# Substitutions in a minibinder against a hemerythrin domain

The surface covered by this binder was made mostly of helices. One stretch of the target offered acidic side chains, a glycine in a loop, an isoleucine and an arginine. Another offered a tryptophan and leucines, bordered by histidine, glutamine and more arginines. The target was a hemerythrin domain-containing protein from Alphaproteobacteria, and its partner was a 63-residue minibinder.

Target sequence: MSDHAVSDRPNPLARNPLDMIASAHALQVQMCDAMERIADGLPDEVDRRLCAQVASCLQFDLPLHHHDEEEGLFPLLMKRAKPEDGLDQILARLASEHSSDNDFASEIAEALETLGQGGRPANPEMLGYMLRGFFERYRRHVHWENQLVMPLARLRLTREDLDELQATMNENRRQAS

Starting binder sequence: MKDFSEMTLKEAVEEIKRRVKTNPKMTAGDFAKLVEKADEVHGLSLDILTELSKFFMEEWEKR

Predicted complex (target, then binder):
């Protein structure tokens, strides 16, 4: 569990589940920025605390966020979508990307965890390629979620839908802990 | 009109905005595909992607 996830739970001003998802997207952008800084410093400059923090986000926070979207947000949004939204292809593509992104995130997290514990990069050139491939792709993934999916979710979802989304997100966190 | 490979980056951005403004039936899915075609040709920066997406949502909200 990241420190940011704990901070979000007790804050009564973060009551709307869509605001919680938007906050997760903001943290993912920060994660991508951190991955870029790590890649830029390889092989000579290794910020071990940053490596450990990013590894934790990739291993725990990212899959949790993907579950929130796939089990909560996306099905609810598809229930409320209108034909003029054209959301079916967008959501299917984003969900497909989650599976690939989880696999790559797991691989990167193992390498970064080793660096965070004091190890050396076995192949810094390959790790740099993996980091850049991931953060360049994931920034675009988050772009579409923030710029199209979230505004349409705010427009389409009812109060009852938001209550259901919150319940799903709460259950996902109980199972992850 | 020619495809994005026959345009400069600035021309492609303005063409996307023109299509958004002149096609009130353009869906969010249609918009995303249009932007992806331009991105394949020109390699759109994240700032340009954001600019175009905000433009689309502003026009969408007027409908």
């Amino acid at each position: 569990m990241s420190d940011h996830a704990v901070s979000d739970r007790p804050n009564p001003l973060a009551r709307n589940p869509l605001d919680m998802i938007a906050s997760a997207h903001a943290l993912q952008v920060q994660m991508c920025d951190a991955m870029e800084r790590i890649a830029d410093g390889l092989p000579d400059e290794v910020d071990r605390r940053l490596c450990a923090q990013v590894a934790s986000c990739l291993q725990f926070d990212l899959p949790l966020h993907h579950h929130d979207e796939e089990e909560g947000l996306f099905p609810l949004l598809m229930k409320r979508a209108k034909p003029e939204d054209g959301l079916d292809q967008i959501l299917a593509r984003l969900a497909s990307e989650h599976s690939s992104d989880n696999d790559f995130a797991s691989e990167i997290a193992e390498a970064l965890e080793t660096l965070g514990q004091g190890g050396r990069p076995a192949n810094p050139e390959m790790l740099g390629y993996m980091l850049r491939g991931f953060f360049e792709r994931y920034r675009r993934h988050v772009h579409w979620e923030n710029q199209l999916v979230m505004p349409l979710a705010r427009l389409r979802l009812t109060r009852e839908d938001l209550d259901e989304l919150q319940a799903t997100m709460n259950e996902n966190r109980r199972q992850a802990s | 009109m020619k495809d994005f490979s026959e345009m400069t980056l600035k021309e492609a951005v303005e063409e996307i905005k023109r299509r958004v403004k002149t096609n009130p039936k353009m869906t969010a899915g249609d918009f995303a595909k249009l932007v992806e075609k331009a991105d394949e040709v020109h390699g759109l920066s994240l700032d340009i992607l954001t600019e175009l997406s905000k433009f689309f949502m502003e026009e969408w909200e007027k409908r």

All the structures and shifts in binding described here came from computation, with nothing measured at the bench.

At the start, the binder's second helix lay against target Asp85, Gly86, Gln89, Arg93, Arg140, Trp144 and Leu148, while its third helix followed the target from Arg139 to Leu152. Each variant was made from the best design so far, called the current lead, and compared with it.

1. Ala32Met produced a large predicted gain over the starting design. In the binder's second helix, alanine had reached only target Trp144, whereas methionine also touched Ile90 and Arg93. Its long, flexible, nonpolar side chain probably filled space between the two stretches of the target. Nearby, binder Ala28 gained contact with target Leu148 and binder Gly29 formed a backbone hydrogen bond with target Asp85, although binder Met57 lost touch with Leu148. This variant became the current lead.

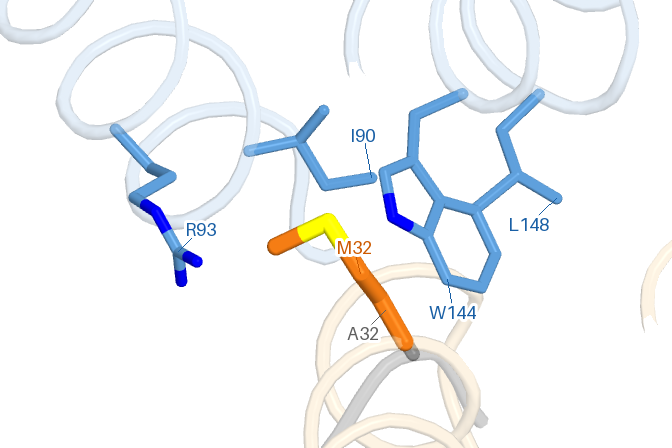
Ala32Met, with the old side chain in gray, the new one in orange, and target Ile90, Arg93, Trp144 and Leu148 in blue. The close-ups each come from a single predicted structure, whose polar contacts are dashed; the text goes by what most predictions agree on, which may be fewer bonds.

2. Glu36Asp ranked about level with the current lead. One turn along from Met32, the binder's glutamate had formed a salt bridge with target Arg93 and had both touched and hydrogen-bonded to Trp144. The shorter aspartate kept only the salt bridge, suggesting that the tryptophan contacts added little net benefit from this position. The substitution was not kept.

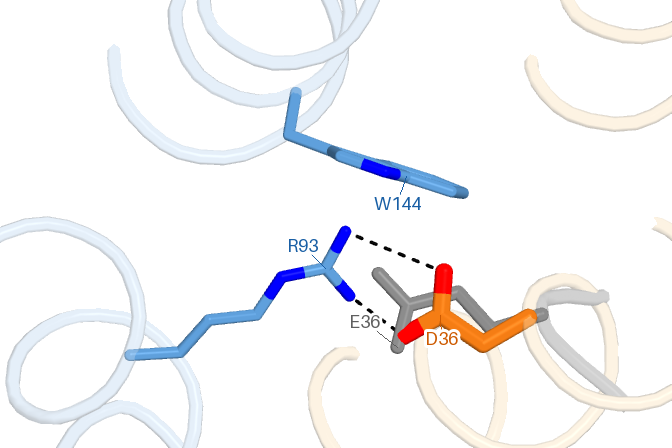
Glu36Asp beside target Arg93 and Trp144.

3. Asp3Pro left predicted binding essentially unchanged. This position sat in a loop near the binder's amino terminus, where neither residue made a consistent contact with the target. Removing a charge and restricting the backbone apparently mattered little there, and the current lead stood.

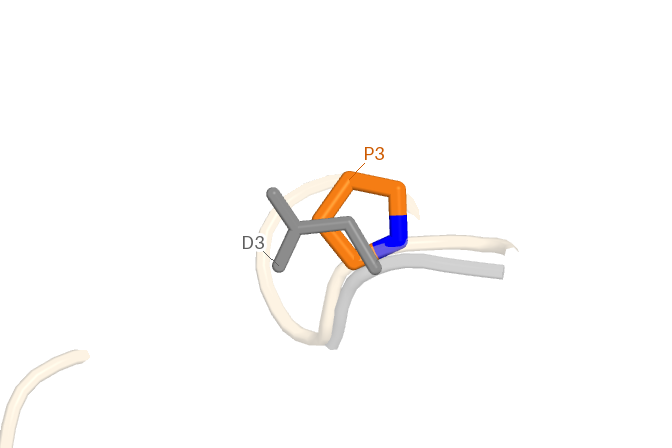
Asp3Pro, with no target residue near enough to be drawn.

4. Gly29Arg made a far poorer predicted binder. Near the start of the binder's second helix, glycine had shared a backbone hydrogen bond with target Asp85. Arginine gave that up, lying against target Gly86, Gln89 and Ile90 and hydrogen-bonding to Gln89. Binder Thr27 also lost contact with target Gly86, as did binder Ala28 with target Leu148. The likely cause was that a side chain here obstructed the close approach of the two backbones.

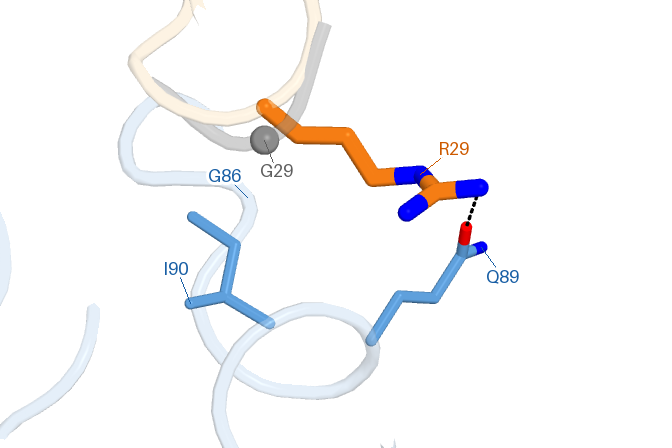
Gly29Arg with target Gly86, Gln89 and Ile90.

5. With Ala28Phe, the design ranked far lower. Phenylalanine, at the head of the binder's second helix, retained alanine's backbone hydrogen bond to target Asp85 and its contact with Leu148, and added packing against Asp85 and Leu152. Binder Met57 also regained target Leu148. However, binder Gly29 lost its bond to Asp85, and binder Glu36 lost its hold on target Trp144. The ring may have made room for itself by nudging the helix out of place.

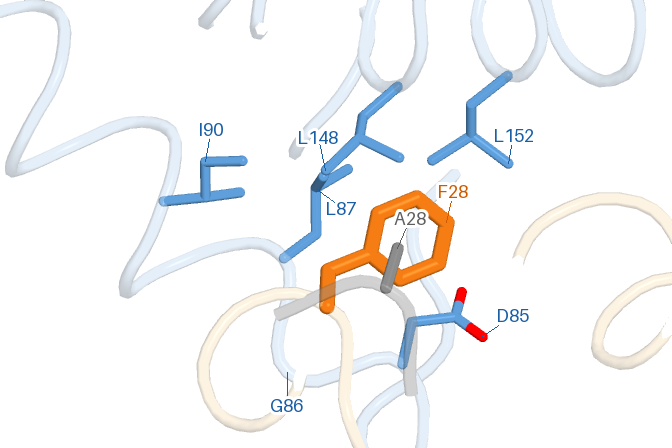
Ala28Phe among target Asp85, Gly86, Ile90, Leu148 and Leu152.

6. Glu36Ser gave a better predicted binder. Serine replaced the salt bridge to target Arg93 with a hydrogen bond and no longer reached Trp144, while binder Leu49 lost contact with target Arg140. These contacts alone did not explain the gain. Since aspartate had made no difference, one possibility is that a small, neutral residue could engage the arginine without the cost of stripping water from a charged side chain. The variant, carrying both Met32 and Ser36, became the current lead.

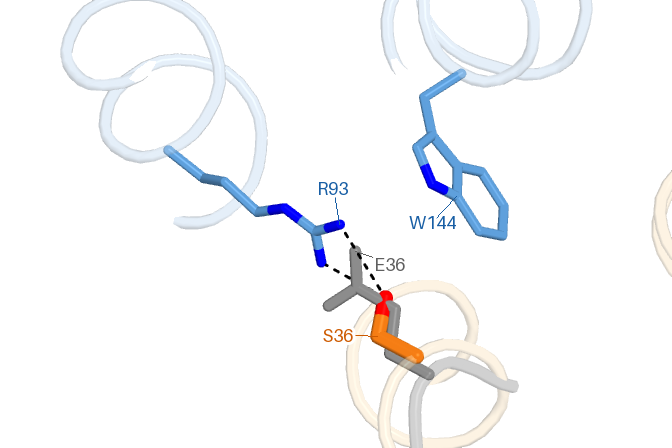
Glu36Ser next to target Arg93 and Trp144.

7. Gly29Arg, now made alongside Ser36, brought a large predicted loss. Arginine again traded the backbone bond with target Asp85 for contacts with Gly86, Gln89 and Ile90. Binder Thr27 came away from target Asp85 and Gly86, and binder Ser36 lost its hydrogen bond to target Arg93. Seeing the same outcome in both backgrounds strengthened the inference that this position had little room to spare.

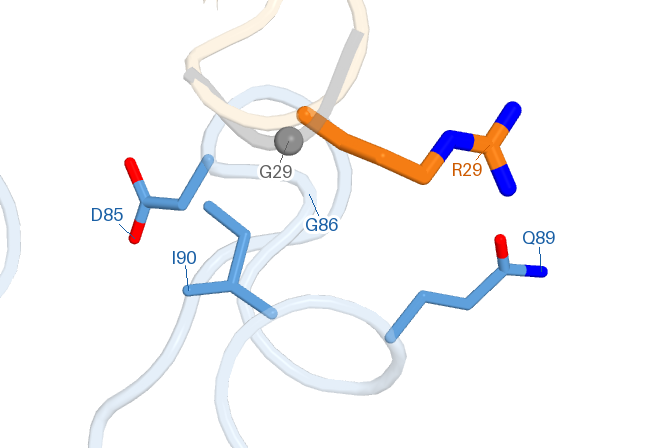
Gly29Arg with target Asp85, Gly86, Gln89 and Ile90.

8. Lys54Arg made no appreciable difference to the ranking. Lysine, on the binder's third helix, had only grazed target Gln147, and arginine found no lasting partner. The substitution preserved a positive charge at the fringe of the interface, which probably explained the lack of effect. It was not carried forward.

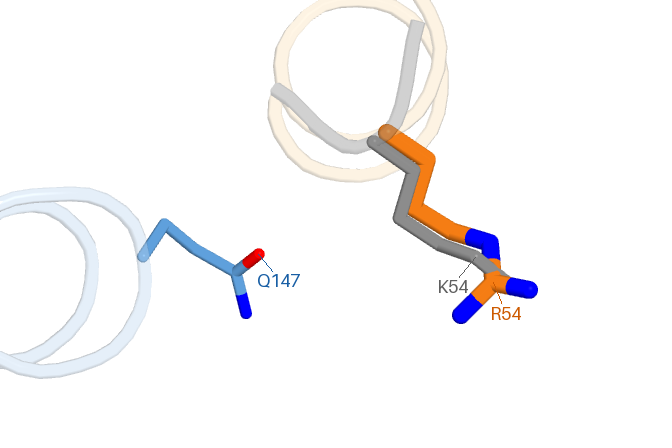
Lys54Arg near target Gln147.

9. The Trp60Arg variant ranked lower than the current lead. Toward the end of the binder's third helix, tryptophan had rested against target Leu152. Arginine lost that contact and formed a salt bridge with target Asp85, but it also brought its positive charge close to target Arg156. The new ion pair seemingly could not make up for the lost nonpolar packing and the nearby repulsion.

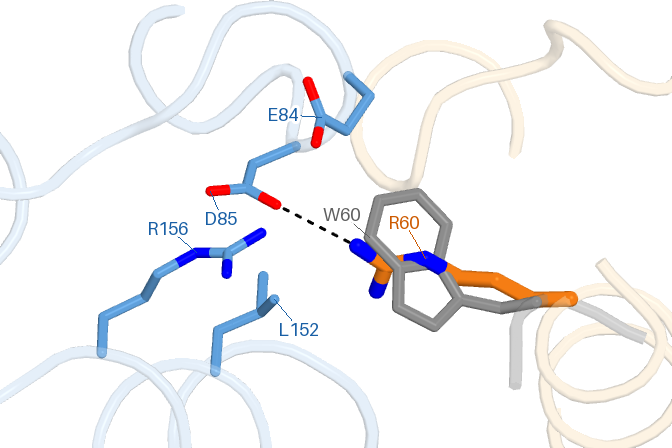
Trp60Arg with target Glu84, Asp85, Leu152 and Arg156.

10. Leu46Ile yielded neither a predicted gain nor a loss. Both side chains, early in the binder's third helix, lay against target Arg139. Arginine has a hydrocarbon stem that can support nonpolar neighbors, and the contact appeared indifferent to where the binder's side chain branched. Leucine stayed.

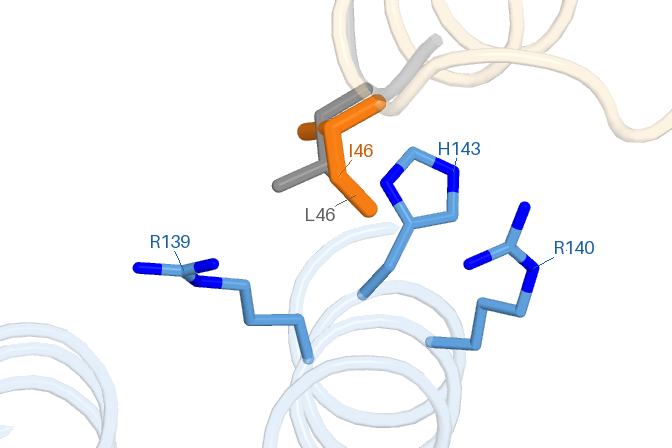
Leu46Ile beside target Arg139, Arg140 and His143.

11. After Lys54Thr, predicted binding was about the same. Threonine brushed target Gln147 as lightly as lysine had, and binder Met57 picked up a contact with target Pro151. Together with the arginine variant, this suggested that neither length nor charge mattered much at binder position 54. The current lead was retained.

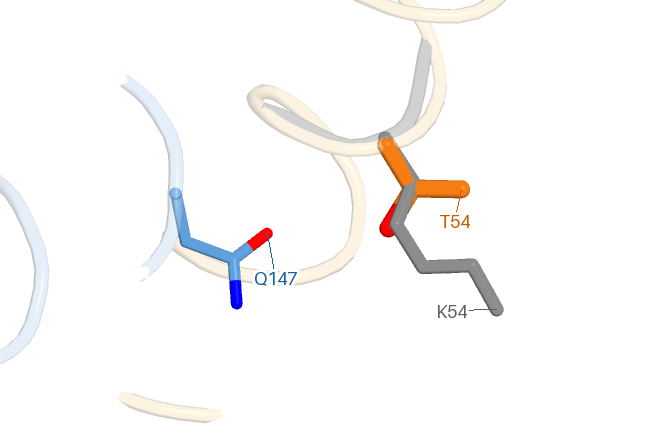
Lys54Thr near target Gln147.

12. A large predicted loss followed Ser53Asn. In the middle of the binder's third helix, serine had hydrogen-bonded to target His143 and touched Gln147. Asparagine bonded instead to the backbone of Gln147 and pressed against Gln147 and Leu148. Binder Leu49 lost its backbone hydrogen bond to His143, and binder Thr27 lost contact with target Gly86. The small hydroxyl group probably fitted a spot where the larger amide disturbed the seating of the binder.

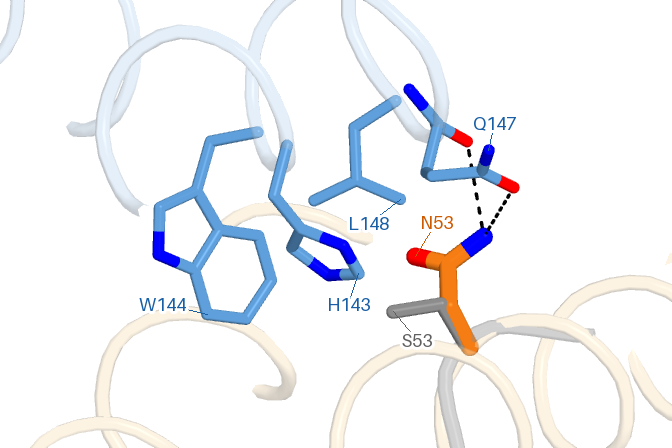
Ser53Asn among target His143, Trp144, Gln147 and Leu148.

13. Met32Ala, a return to the starting residue, ranked far lower. Alanine still touched target Trp144 but fell short of Ile90 and Arg93, and the backbone of binder Leu49 lost its bond to target His143. This reversal showed that the predicted benefit of methionine persisted with Ser36 in place.

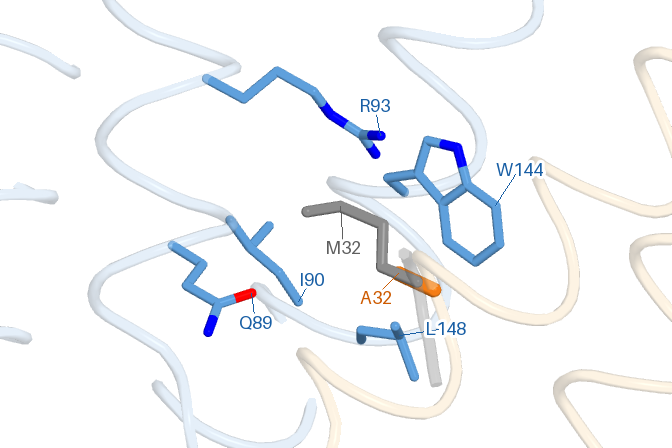
Met32Ala with target Gln89, Ile90, Arg93, Trp144 and Leu148.

14. Met32Lys was a poorer predicted binder. Lysine reached target Ile90 and Trp144 but lost methionine's contact with Arg93. The hydrogen bonds from binder Gly29 to target Asp85 and from binder Ser36 to Arg93 also disappeared. The loss was smaller than with alanine, perhaps because lysine's carbon chain supplied some of the packing, even though its charge was ill suited to a nonpolar site beside an arginine.

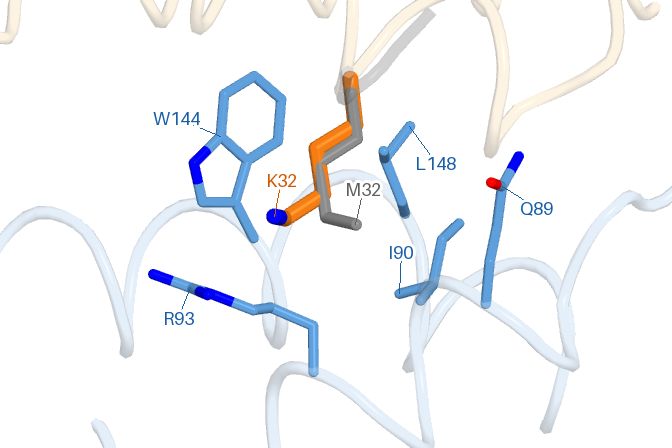
Met32Lys with target Gln89, Ile90, Arg93, Trp144 and Leu148.

15. Gly29Asp ranked far below the current lead. Aspartate touched target Gly86, Gln89 and Ile90 and formed a salt bridge with Arg93, but glycine's backbone bond to Asp85 was gone. Binder Thr27 lost target Asp85 and Gly86, and binder Ser36 lost its bond to Arg93. Positive and negative side chains had now fared alike here, pointing to bulk as a likelier problem than the sign of the charge.

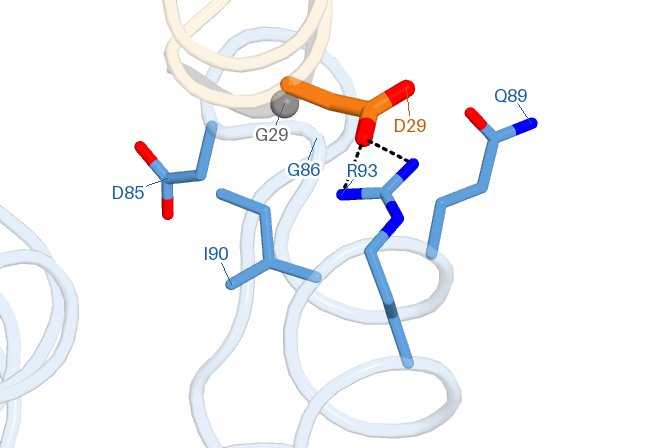
Gly29Asp among target Asp85, Gly86, Gln89, Ile90 and Arg93.

16. Thr27Ile resulted in a large predicted loss. From the loop before the binder's second helix, threonine had touched target Glu84, Asp85 and Gly86. Isoleucine kept Glu84 and Gly86, but binder Ala28 and Gly29 both lost their backbone hydrogen bonds to Asp85. Threonine often caps the start of a helix through its hydroxyl group, so a larger, nonpolar replacement may have upset the geometry behind those bonds.

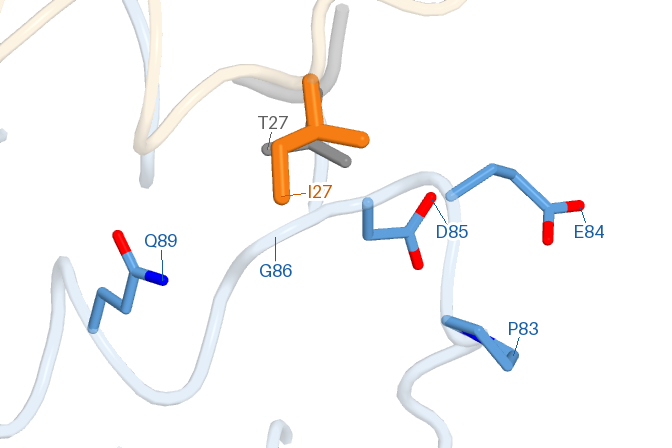
Thr27Ile beside target Pro83, Glu84, Asp85, Gly86 and Gln89.

17. Leu49Tyr ranked roughly even with the current lead. Like leucine, tyrosine touched target His143 from the binder's third helix and bonded to it through the backbone, and it also reached Arg140 and Trp144. Binder Leu46 gained contact with Arg140, while binder Asp39 stopped packing against that arginine and binder Phe31 lost target Leu148. The gains and losses may have cancelled, and the substitution was not adopted.

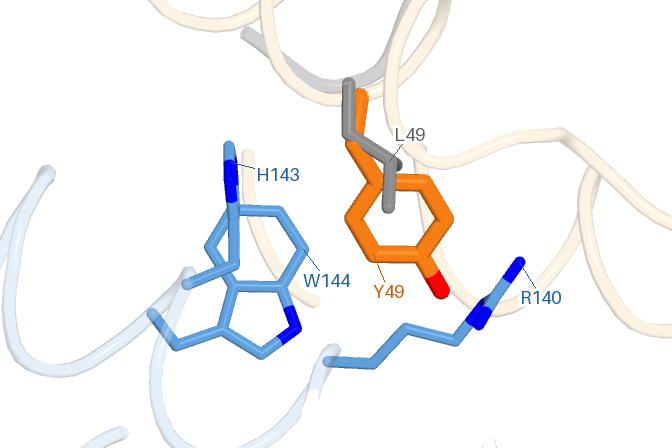
Leu49Tyr with target Arg140, His143 and Trp144.

18. Ala28Trp made a much poorer predicted binder. Alanine had shared a backbone hydrogen bond with target Asp85 and touched Leu148. The tryptophan variant could not be placed reliably on the target, so its contacts were unknown. Crowding at the head of the binder's second helix would fit both this result and the one for phenylalanine.

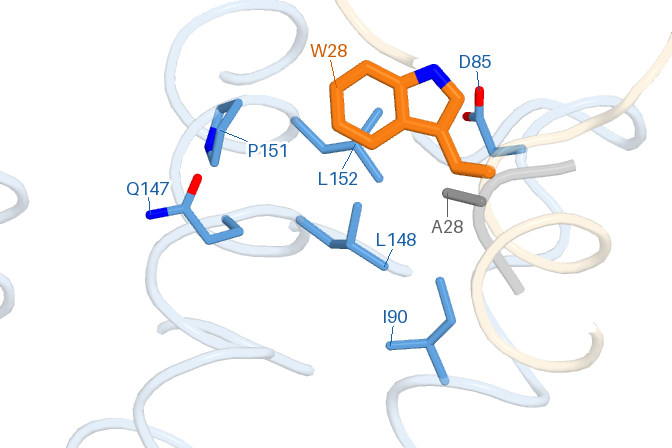
Ala28Trp with target Asp85, Ile90, Gln147, Leu148, Pro151 and Leu152.

The best design overall was variant 6, which carried Ala32Met and Glu36Ser. It ranked far higher than the starting binder, and its interface was predicted with confidence.

Final binder sequence: MKDFSEMTLKEAVEEIKRRVKTNPKMTAGDFMKLVSKADEVHGLSLDILTELSKFFMEEWEKR

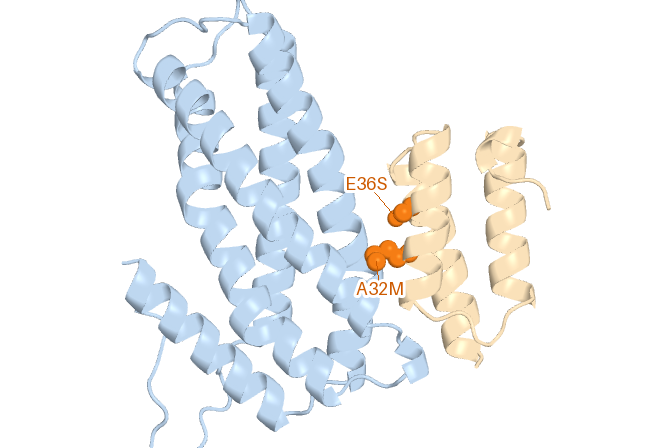
The whole final complex, with the target in pale blue, the binder in pale orange, and the side chains introduced by Ala32Met and Glu36Ser as orange spheres.

Against this target, the predictions favored a close backbone fit at Asp85 and Gly86, supplied by binder Thr27, Ala28 and Gly29. Every larger replacement tried at these positions brought a large predicted loss, even when it added contacts. At binder position 32, they favored a long, uncharged side chain, with methionine spanning target Ile90, Arg93 and Trp144. At position 36, a small, neutral hydrogen-bonding partner for Arg93 ranked above either acidic residue.

On the binder's third helix, the predictions preferred serine at 53 for target His143 and tryptophan at 60 for target Leu152. Binder Phe31, Val35 and Phe56 covered the target's Trp144 and Leu148 patch, and binder Asp39 and the Leu44 backbone held target Arg140, though none of these was varied. Binder positions 3, 46, 49 and 54 tolerated the substitutions tried. The changes to avoid, by these predictions, were added bulk at 27 to 29 or at 53, a short side chain at 32, and a positive charge at 32 or 60, close to the target's own arginines.